The target is a galectin from a laurasiatherian mammal, or possibly one domain of it. Galectins are sugar-binding proteins built around a β-sandwich.

The site of interest consists mostly of β-strands near the ends of the target chain, with their neighboring loops. It mixes aromatic and aliphatic side chains with arginines and glutamates.

Target sequence: MALQFEAFCAEGLAPGWSLLVQGHSDCEEDKFEINFLSEAGDIAFHIKPRFSSATMVGNAFQGGRWGQEDVSCTFPLVLGEPFEMEVSSDAQHFHVHAQEHKVLQFTHRHWPLAAITRVQVLSDHRLARVELARRA

The starting design is a 65-residue minibinder: MSKDDKVFFKPPDPKMSKAELKAKIEELLKKVKNPKVKKFLKEKYAEIDAAEEEDLEGYYAVSLR

Modelled complex:
């Protein structure tokens, strides 16, 4: 699974930032994920579509272990078709939309939010566009 | 609201070589003043230098501030 995009913001990437990823689901394997990381290297928010189970999975990796999976069965992605995913955040949650459908709401587990300074998009799918923007 | 708060990225087609990625980071290091951004870029440079060419498919790193 290849690192396609990484961004760093020393002031933090939550709350108020939005990440938009557009691509094409051309790999049957579960080879796509987005990670928001702390400066220390913990994964504050991990979001992964699982084509094998048709689920959207959210988690965090802190203290050397994964937490409880947050699993959504709202799975609008279709293998062989273009896709769009958006991850945004407010003071309480990360919000994930796929194909303009809300698929997951993830309560923050990592604090302070300002310490979440990196975002990575890992994908064997072909990506067409990545946009990262701060919402006013 | 700062207009500098927006980043747009389209992966290159064809992908950048290892040498091209390293050269881009070297150029950015000449311009960057923020020590945390410099640290991030130096870490990425070391990761790219240690990686095999095939492991770098589609890779792109960006720093906002």
């Amino acid at each position: 699974m290849a690192l396609q995009f990484e961004a760093f913001c020393a002031e933090g990437l939550a709350p108020g930032w939005s990440l938009l990823v557009q691509g094409h689901s051309d790999c049957e394997e579960d080879k796509f994920e987005i990670n928001f990381l702390s400066e220390a290297g913990d994964i504050a928010f991990h979001i992964k579509p699982r084509f094998s189970s048709a689920t959207m999975v959210g988690n965090a990796f802190q203290g050397g272990r994964w937490g409880q999976e947050d699993v959504s069965c709202t799975f609008p992605l279709v293998l062989g078709e273009p896709f769009e995913m958006e991850v945004s955040s407010d003071a309480q949650h990360f919000h994930v939309h796929a194909q303009e459908h809300k698929v997951l709401q993830f309560t923050h587990r990592h604090w302070p939010l300002a310490a979440i300074t990196r975002v990575q998009v890992l994908s064997d799918h072909r990506l067409a566009r990545v946009e990262l923007a701060r919402r006013a | 609201m700062s207009k500098d708060d927006k980043v747009f990225f389209k992966p290159p087609d064809p992908k950048m070589s290892k040498a091209e990625l390293k050269a881009k980071i070297e150029e950015l290091l000449k311009k960057v003043k923020n020590p945390k951004v410099k640290k991030f870029l130096k870490e990425k440079y070391a990761e790219i230098d240690a990686a095999e060419e095939e492991d770098l498919e589609g890779y792109y790193a960006v720093s906002l501030r």

All structures here are predicted, and each outcome comes from a computed score of the interface that no experiment has confirmed.

## Variant 1: both strands

What happens when the binder's strands take F9R, Y60V and V62E? The starting design has no reliable placement on the target, so the old residues have no contacts to guide a guess.

The variant is inferior by the score. It also lacks a reliable placement, which leaves the cause unknown.

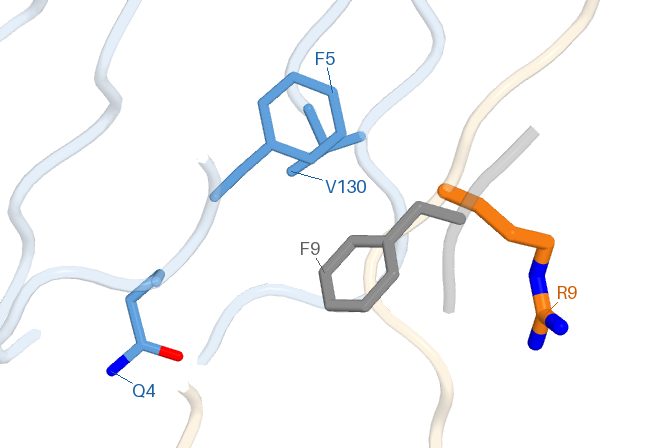
Binder change F9R near target Q4, F5 and V130, with the old side chain gray, the new one orange and target residues blue. In every panel, a dashed line is a polar contact in that particular model; the text counts only contacts that most of the models share.

## Variant 2: strand and helix

How does F9R fare beside K36G, in the binder's second helix? Neither old residue has known partners yet.

This pair is expected to give a weaker binder. Glycine can loosen a helix, but without a trustworthy complex neither change can be singled out.

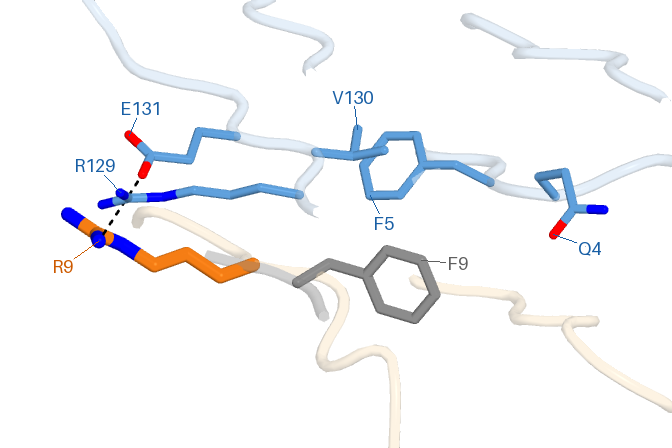
Binder change F9R with target Q4, F5, R129, V130 and E131.

## Variant 3: proline and lysines

What about F9P in the binder's first strand, with E57K and R65K in its loops, again with no contacts to go on?

By the score, the result is inferior. Proline lacks the backbone NH used in strand pairing, though the docking stays too uncertain to confirm that explanation.

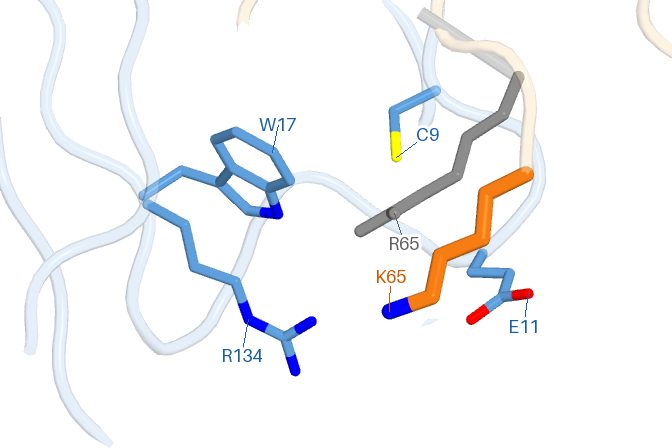
Binder change R65K beside target C9, E11, W17 and R134.

## Variant 4: rings and an amide

Do F9Y and V62F in the strands, plus R65Q at the tail, make a difference to this unplaced binder?

The score is about the same, and the placement remains unresolved. The starting sequence is still the working design.

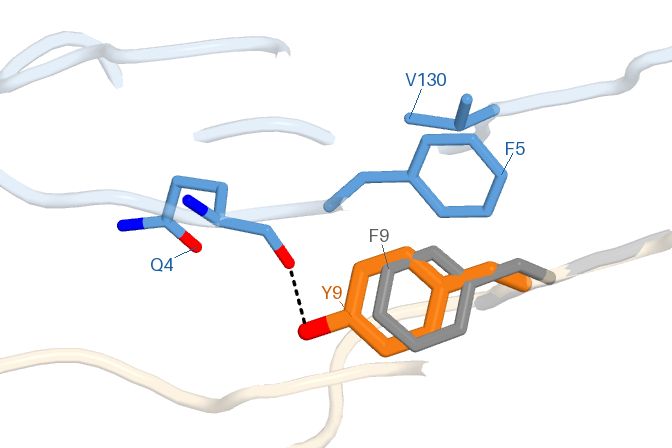
Binder change F9Y near target Q4, F5 and V130.

## Variant 5: two loop positions

What follows from K15P and L64I, both at binder loop positions with no established contacts?

The variant is superior by the score and becomes the working design. The binder now has a credible position, in which its I64 grazes target F8 and its P15 makes no consistent contact. Proline may stiffen its loop, and β-branched isoleucine may favor an extended backbone, but their effects are not separated.

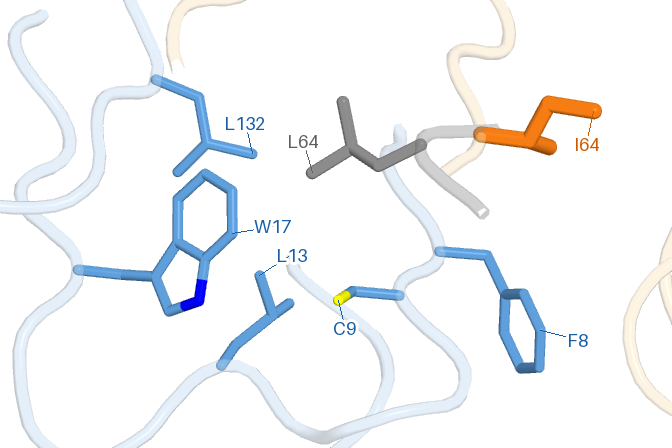
Binder change L64I among target F8, C9, L13, W17 and L132.

## Variant 6: positions 8, 9 and 37

In the first strand, binder F8 lies against target R129 and E131, while binder F9 contacts target F5 and V130 and pairs with the V130 backbone. In the second helix, binder V37 rests on target F8. What do F8T, F9Y and V37A do together?

They are expected to make a far stronger binder, and all are kept. Binder T8 only skims the target, while Y9 and A37 retain their predecessors' partners. Elsewhere, binder D5 gains a salt bridge to target R134, and binder P12 and E57 reach target R126, although binder K36 leaves target A10. Smaller side chains may let the binder settle more closely, but no single change can claim the gain.

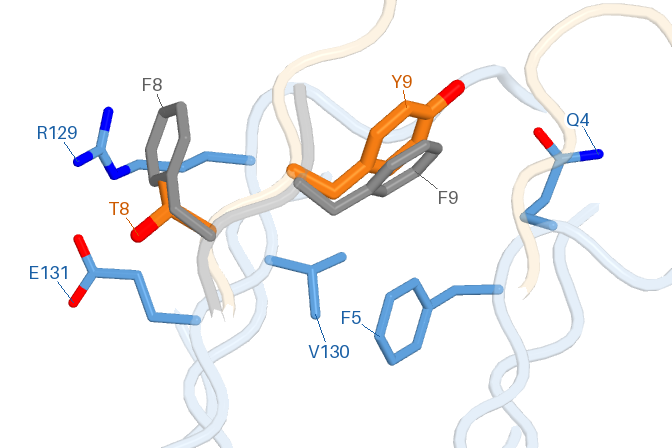
Binder changes F9Y and F8T with target Q4, F5, R129, V130 and E131.

## Variant 7: position 63

Binder S63, in the second strand, just brushes target F8. How does the more hydrophobic S63V compare?

It is inferior by the score. Valine does pack against target F8, and binder T8 and Y60 add contacts, but binder Y59 loses target Q4. These shifts do not clearly explain the decline.

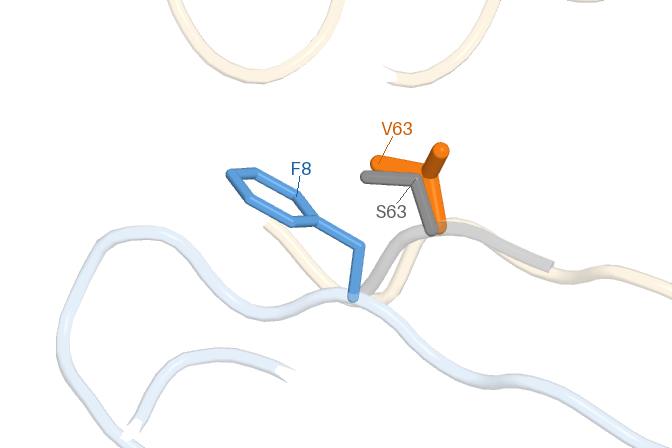
Binder change S63V next to target F8.

## Variant 8: around the second strand

Binder Y59 covers target L3 and Q4. Binder V62 sits against target F5 and A7 and pairs with the backbone of E6 and F8. Binder I64 also bonds to the target F8 backbone and touches C9, W17 and L132. What comes of Y59L, V62K and I64W?

A far weaker binder is expected, and its placement becomes unreliable. A charge at 62 and a bulky ring at 64 plausibly disrupt hydrophobic packing, and losing the ring at 59 may contribute.

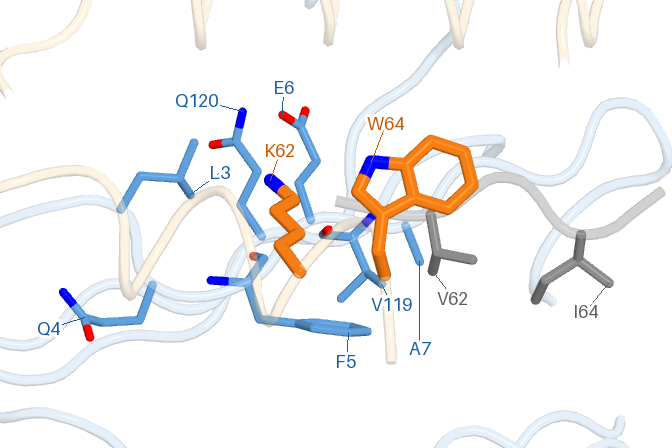
Binder changes V62K and I64W, overlaid on the earlier design's pose, with target L3 to A7, V119 and Q120.

## Variant 9: positions 15 and 37

Binder P15 now lightly touches target R126, and binder A37 rests on target F8. What is the effect of P15D with A37Y?

The variant is far inferior by the score. Binder D15 has no stable partner, while Y37 spreads over target F8, C9 and A10 and hydrogen-bonds to the A10 backbone. Meanwhile, binder P11 and P12 lose their backbone hydrogen bonds to target R126. The large ring may shift the binder, or removing proline may unsettle the loop.

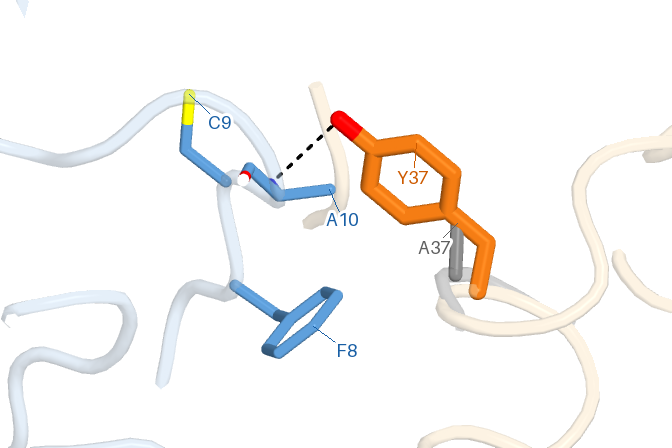
Binder change A37Y beside target F8, C9 and A10.

## Variant 10: position 9

Binder Y9 contacts target F5 and V130 and pairs with the V130 backbone. What does the larger ring of Y9W bring?

The prediction is a weaker binder. Tryptophan keeps those contacts and adds target Q4, but binder P11, P12 and E57 lose their interactions with target R126. The extra bulk probably displaces the neighboring loop.

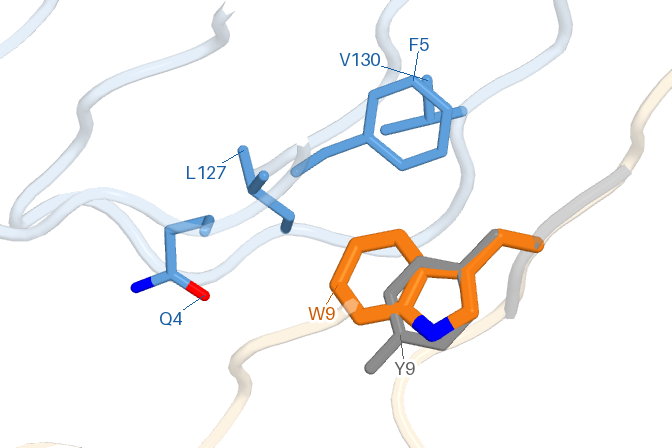
Binder change Y9W among target Q4, F5, L127 and V130.

## Variant 11: positions 11 and 62

Binder P11 hydrogen-bonds through its backbone to target R126 and leans on L127, while binder V62 packs against target F5 and A7. How do P11G and V62Y fare?

The pair is far inferior by the score. Binder G11 bonds to the target A128 backbone instead, and binder Y62 keeps its strand pairing but loses target A7. A floppier loop, an oversized ring or both could be responsible.

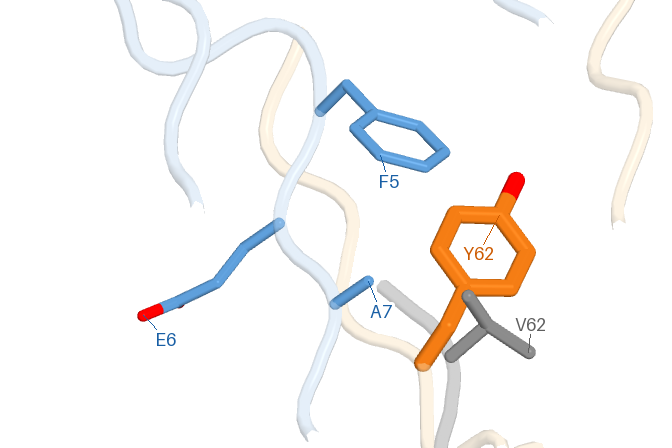
Binder change V62Y with target F5, E6 and A7.

## Variant 12: loop and helix

Binder K10 sits near the like charge of target R129, the binder P12 backbone bonds to target R126, and binder A37 meets target F8. What happens with K10G, P12Q and A37V?

This is expected to be a much weaker binder, and no dependable complex emerges. Any relief of repulsion may be outweighed by a looser loop or the return of valine's bulk.

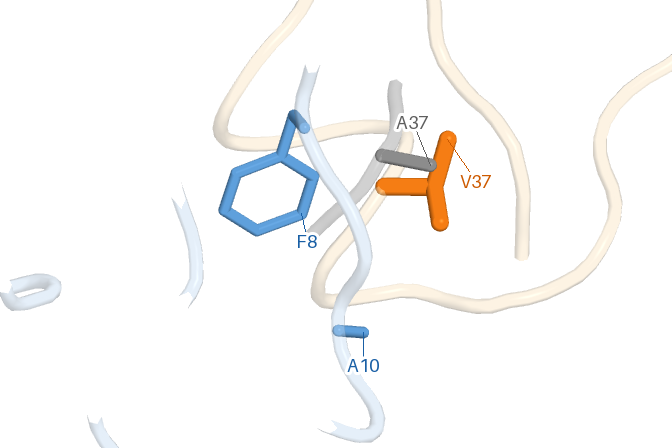
Binder change A37V near target F8 and A10.

## Variant 13: three loop positions

Binder P11 engages target R126 and L127, binder G58 grazes target Q4 and R126, and binder I64 nestles against target C9, W17 and L132. Where do P11W, G58T and I64S lead?

The result is far inferior by the score, with no reliable docking. Crowding at 11 or 58 and lost hydrophobic packing at 64 are all possible causes.

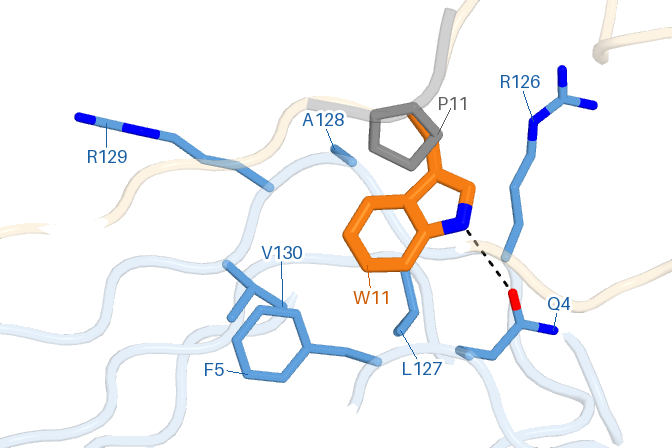
Binder change P11W with target Q4, F5 and R126 to V130.

## Variant 14: position 5

Binder D5, in the first strand, forms both a salt bridge and a backbone hydrogen bond with target R134. What if D5F trades its charge for a ring?

A stronger binder is expected, and D5F joins the working design. The backbone bond survives, and the ring lies against target W17, L132, A133 and R134. Binder S2 and D4 also gain contacts with target R134, although binder I64 loses target W17 and binder E57 loses target R126. Covering this hydrophobic patch seems to be worth more than the salt bridge.

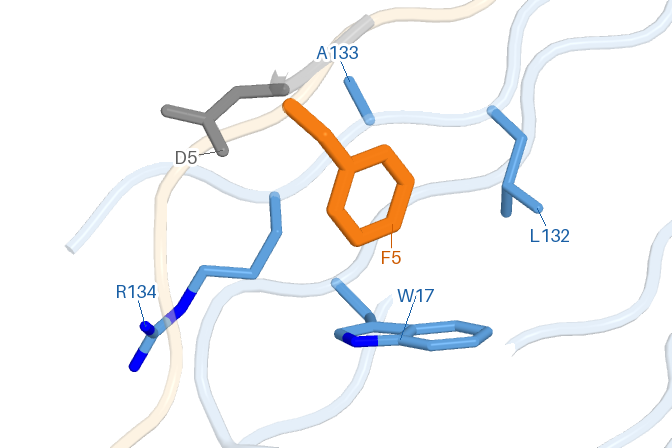
Binder change D5F beside target W17, L132, A133 and R134.

## Variant 15: positions 11 and 62 in a new setting

Binder P11 now contacts target A128 as well as R126 and L127, and binder V62 keeps its packing and strand pairing. How do P11G and V62Y behave with D5F present?

They are again far inferior by the score. Binder G11 bonds to the target A128 backbone, binder P12 releases target R126, and binder Y62 merely brushes target E6, its pairing gone. The ring at binder position 5 apparently cannot offset these disturbances.

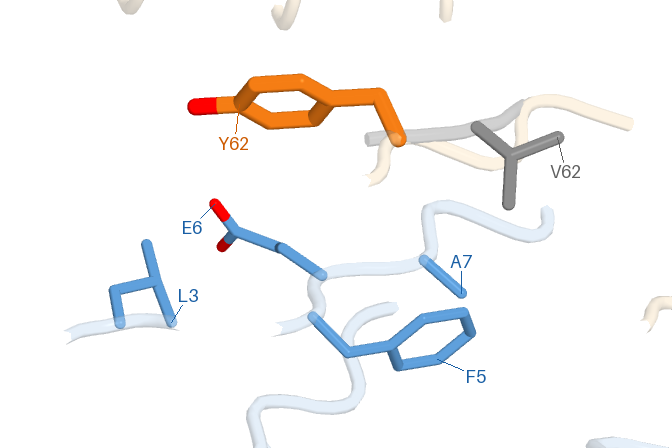
Binder change V62Y near target L3, F5, E6 and A7.

## Variant 16: position 36

From the second helix, binder K36 touches target F8 and forms a salt bridge with E39. Does K36R matter?

The score is essentially unchanged, so lysine stays. Arginine preserves the salt bridge and the contact with target F8, and adds a hydrogen bond to the target A10 backbone. Either long, positive side chain appears to serve.

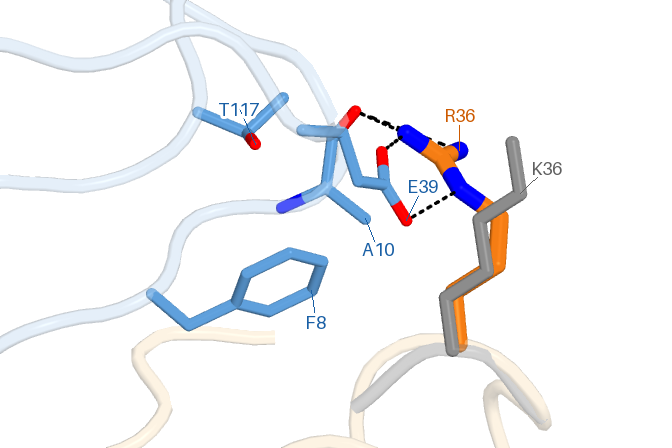
Binder change K36R with target F8, A10, E39 and T117.

## Variant 17: position 3

Binder K3, in the opening loop, makes glancing contact with target E11 and R134. What does reversing its charge with K3E do?

It is expected to weaken binding. Binder E3 settles on target A133 without a salt bridge to the nearby arginines, and binder D4 loses target R135. Binder K10 also comes near the like charge of target R129, which may add to the cost.

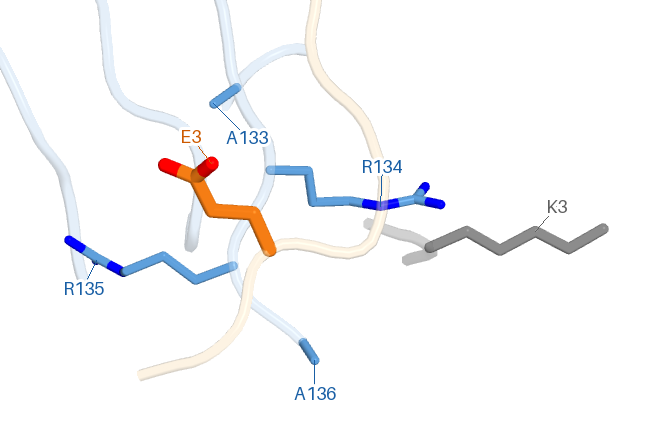
Binder change K3E, with the old binder overlaid on the new pose, beside target A133 to A136.

## Variant 18: positions 11, 61 and 62

Binder A61 only just reaches target E6, while binder P11 holds target R126 to A128 and binder V62 lies along target F5 to F8. What happens when A61V accompanies P11G and V62Y?

By the score, this variant is far inferior. Binder V61 remains marginal, G11 again bonds to target A128, and binder Y62 keeps its backbone bonds but loses its packing. The shared P11G and V62Y are the likely cause, though neither is tested alone.

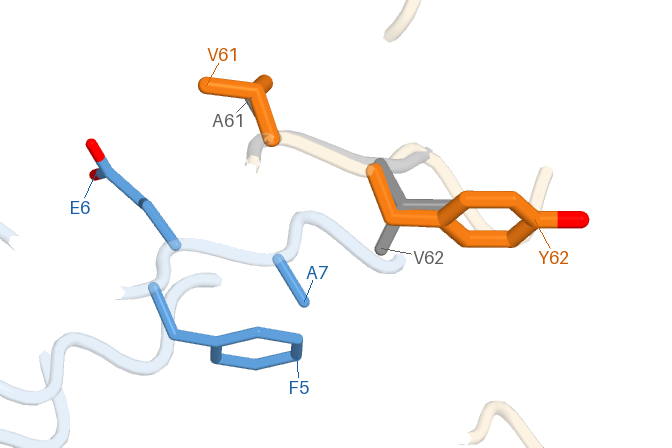
Binder changes V62Y and A61V with target F5, E6 and A7.

## Variant 19: positions 10, 62 and 63

Binder K10 lies against target R129, binder V62 pairs with target E6 and F8, and binder S63 skims target F8. What results from K10Y, V62P and S63L?

A weaker binder is expected. Binder Y10 still contacts target R129. Binder P62, lacking a backbone NH, only rests on target E6, while binder L63 takes over the strand pairing and binder Y60 loses its backbone bond to target Q4. The strand seems to slip by one residue into a less favorable alignment.

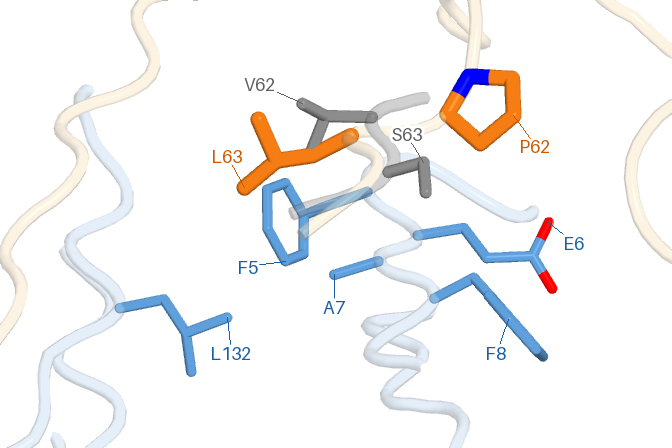
Binder changes V62P and S63L with target F5 to F8 and L132.

## What the predictions favor

The best design is variant 14, which carries D5F, F8T, F9Y, K15P, V37A and L64I. It is far superior to the start by the score, and its interface is predicted with confidence.

Final sequence: MSKDFKVTYKPPDPPMSKAELKAKIEELLKKVKNPKAKKFLKEKYAEIDAAEEEDLEGYYAVSIR

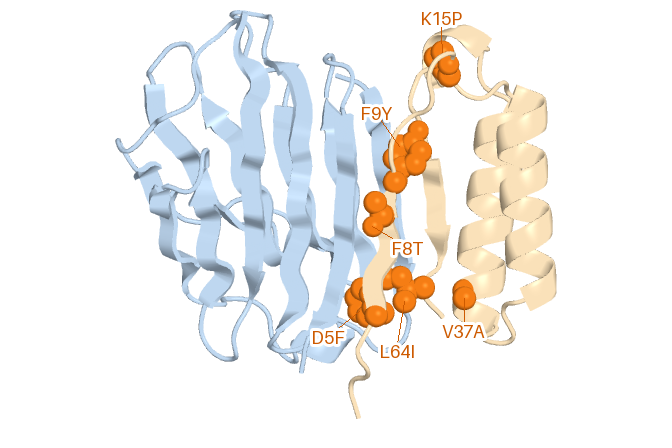
The whole final complex, with the target pale blue, the binder pale orange and side chains that differ from the start as orange spheres.

The predictions favor a binder that pairs a strand with each end of the target chain. Binder positions 5, 7 and 9 bond to the backbone of target R134, L132 and V130, while binder positions 60, 62 and 64 run along target Q4, E6 and F8.

On that framework, the clearest side-chain preference is phenylalanine over aspartate at binder position 5, covering target W17 and L132. In the binder, tyrosine is also preferred to tryptophan at 9, serine to valine at 63, and lysine to glutamate at 3. Either lysine or arginine at binder position 36 can meet target E39. Evidence from combined changes suggests keeping compact hydrophobic residues at binder positions 62 and 64, alanine at 37 against target F8, and the binder prolines at 11 and 12, whose backbones hold target R126.

The changes to avoid are those that loosen this loop, crowd the strands or shift their pairing. A larger side chain often gains contacts of its own while costing others nearby, so the predictions favor added bulk only where the rest of the interface can accommodate it.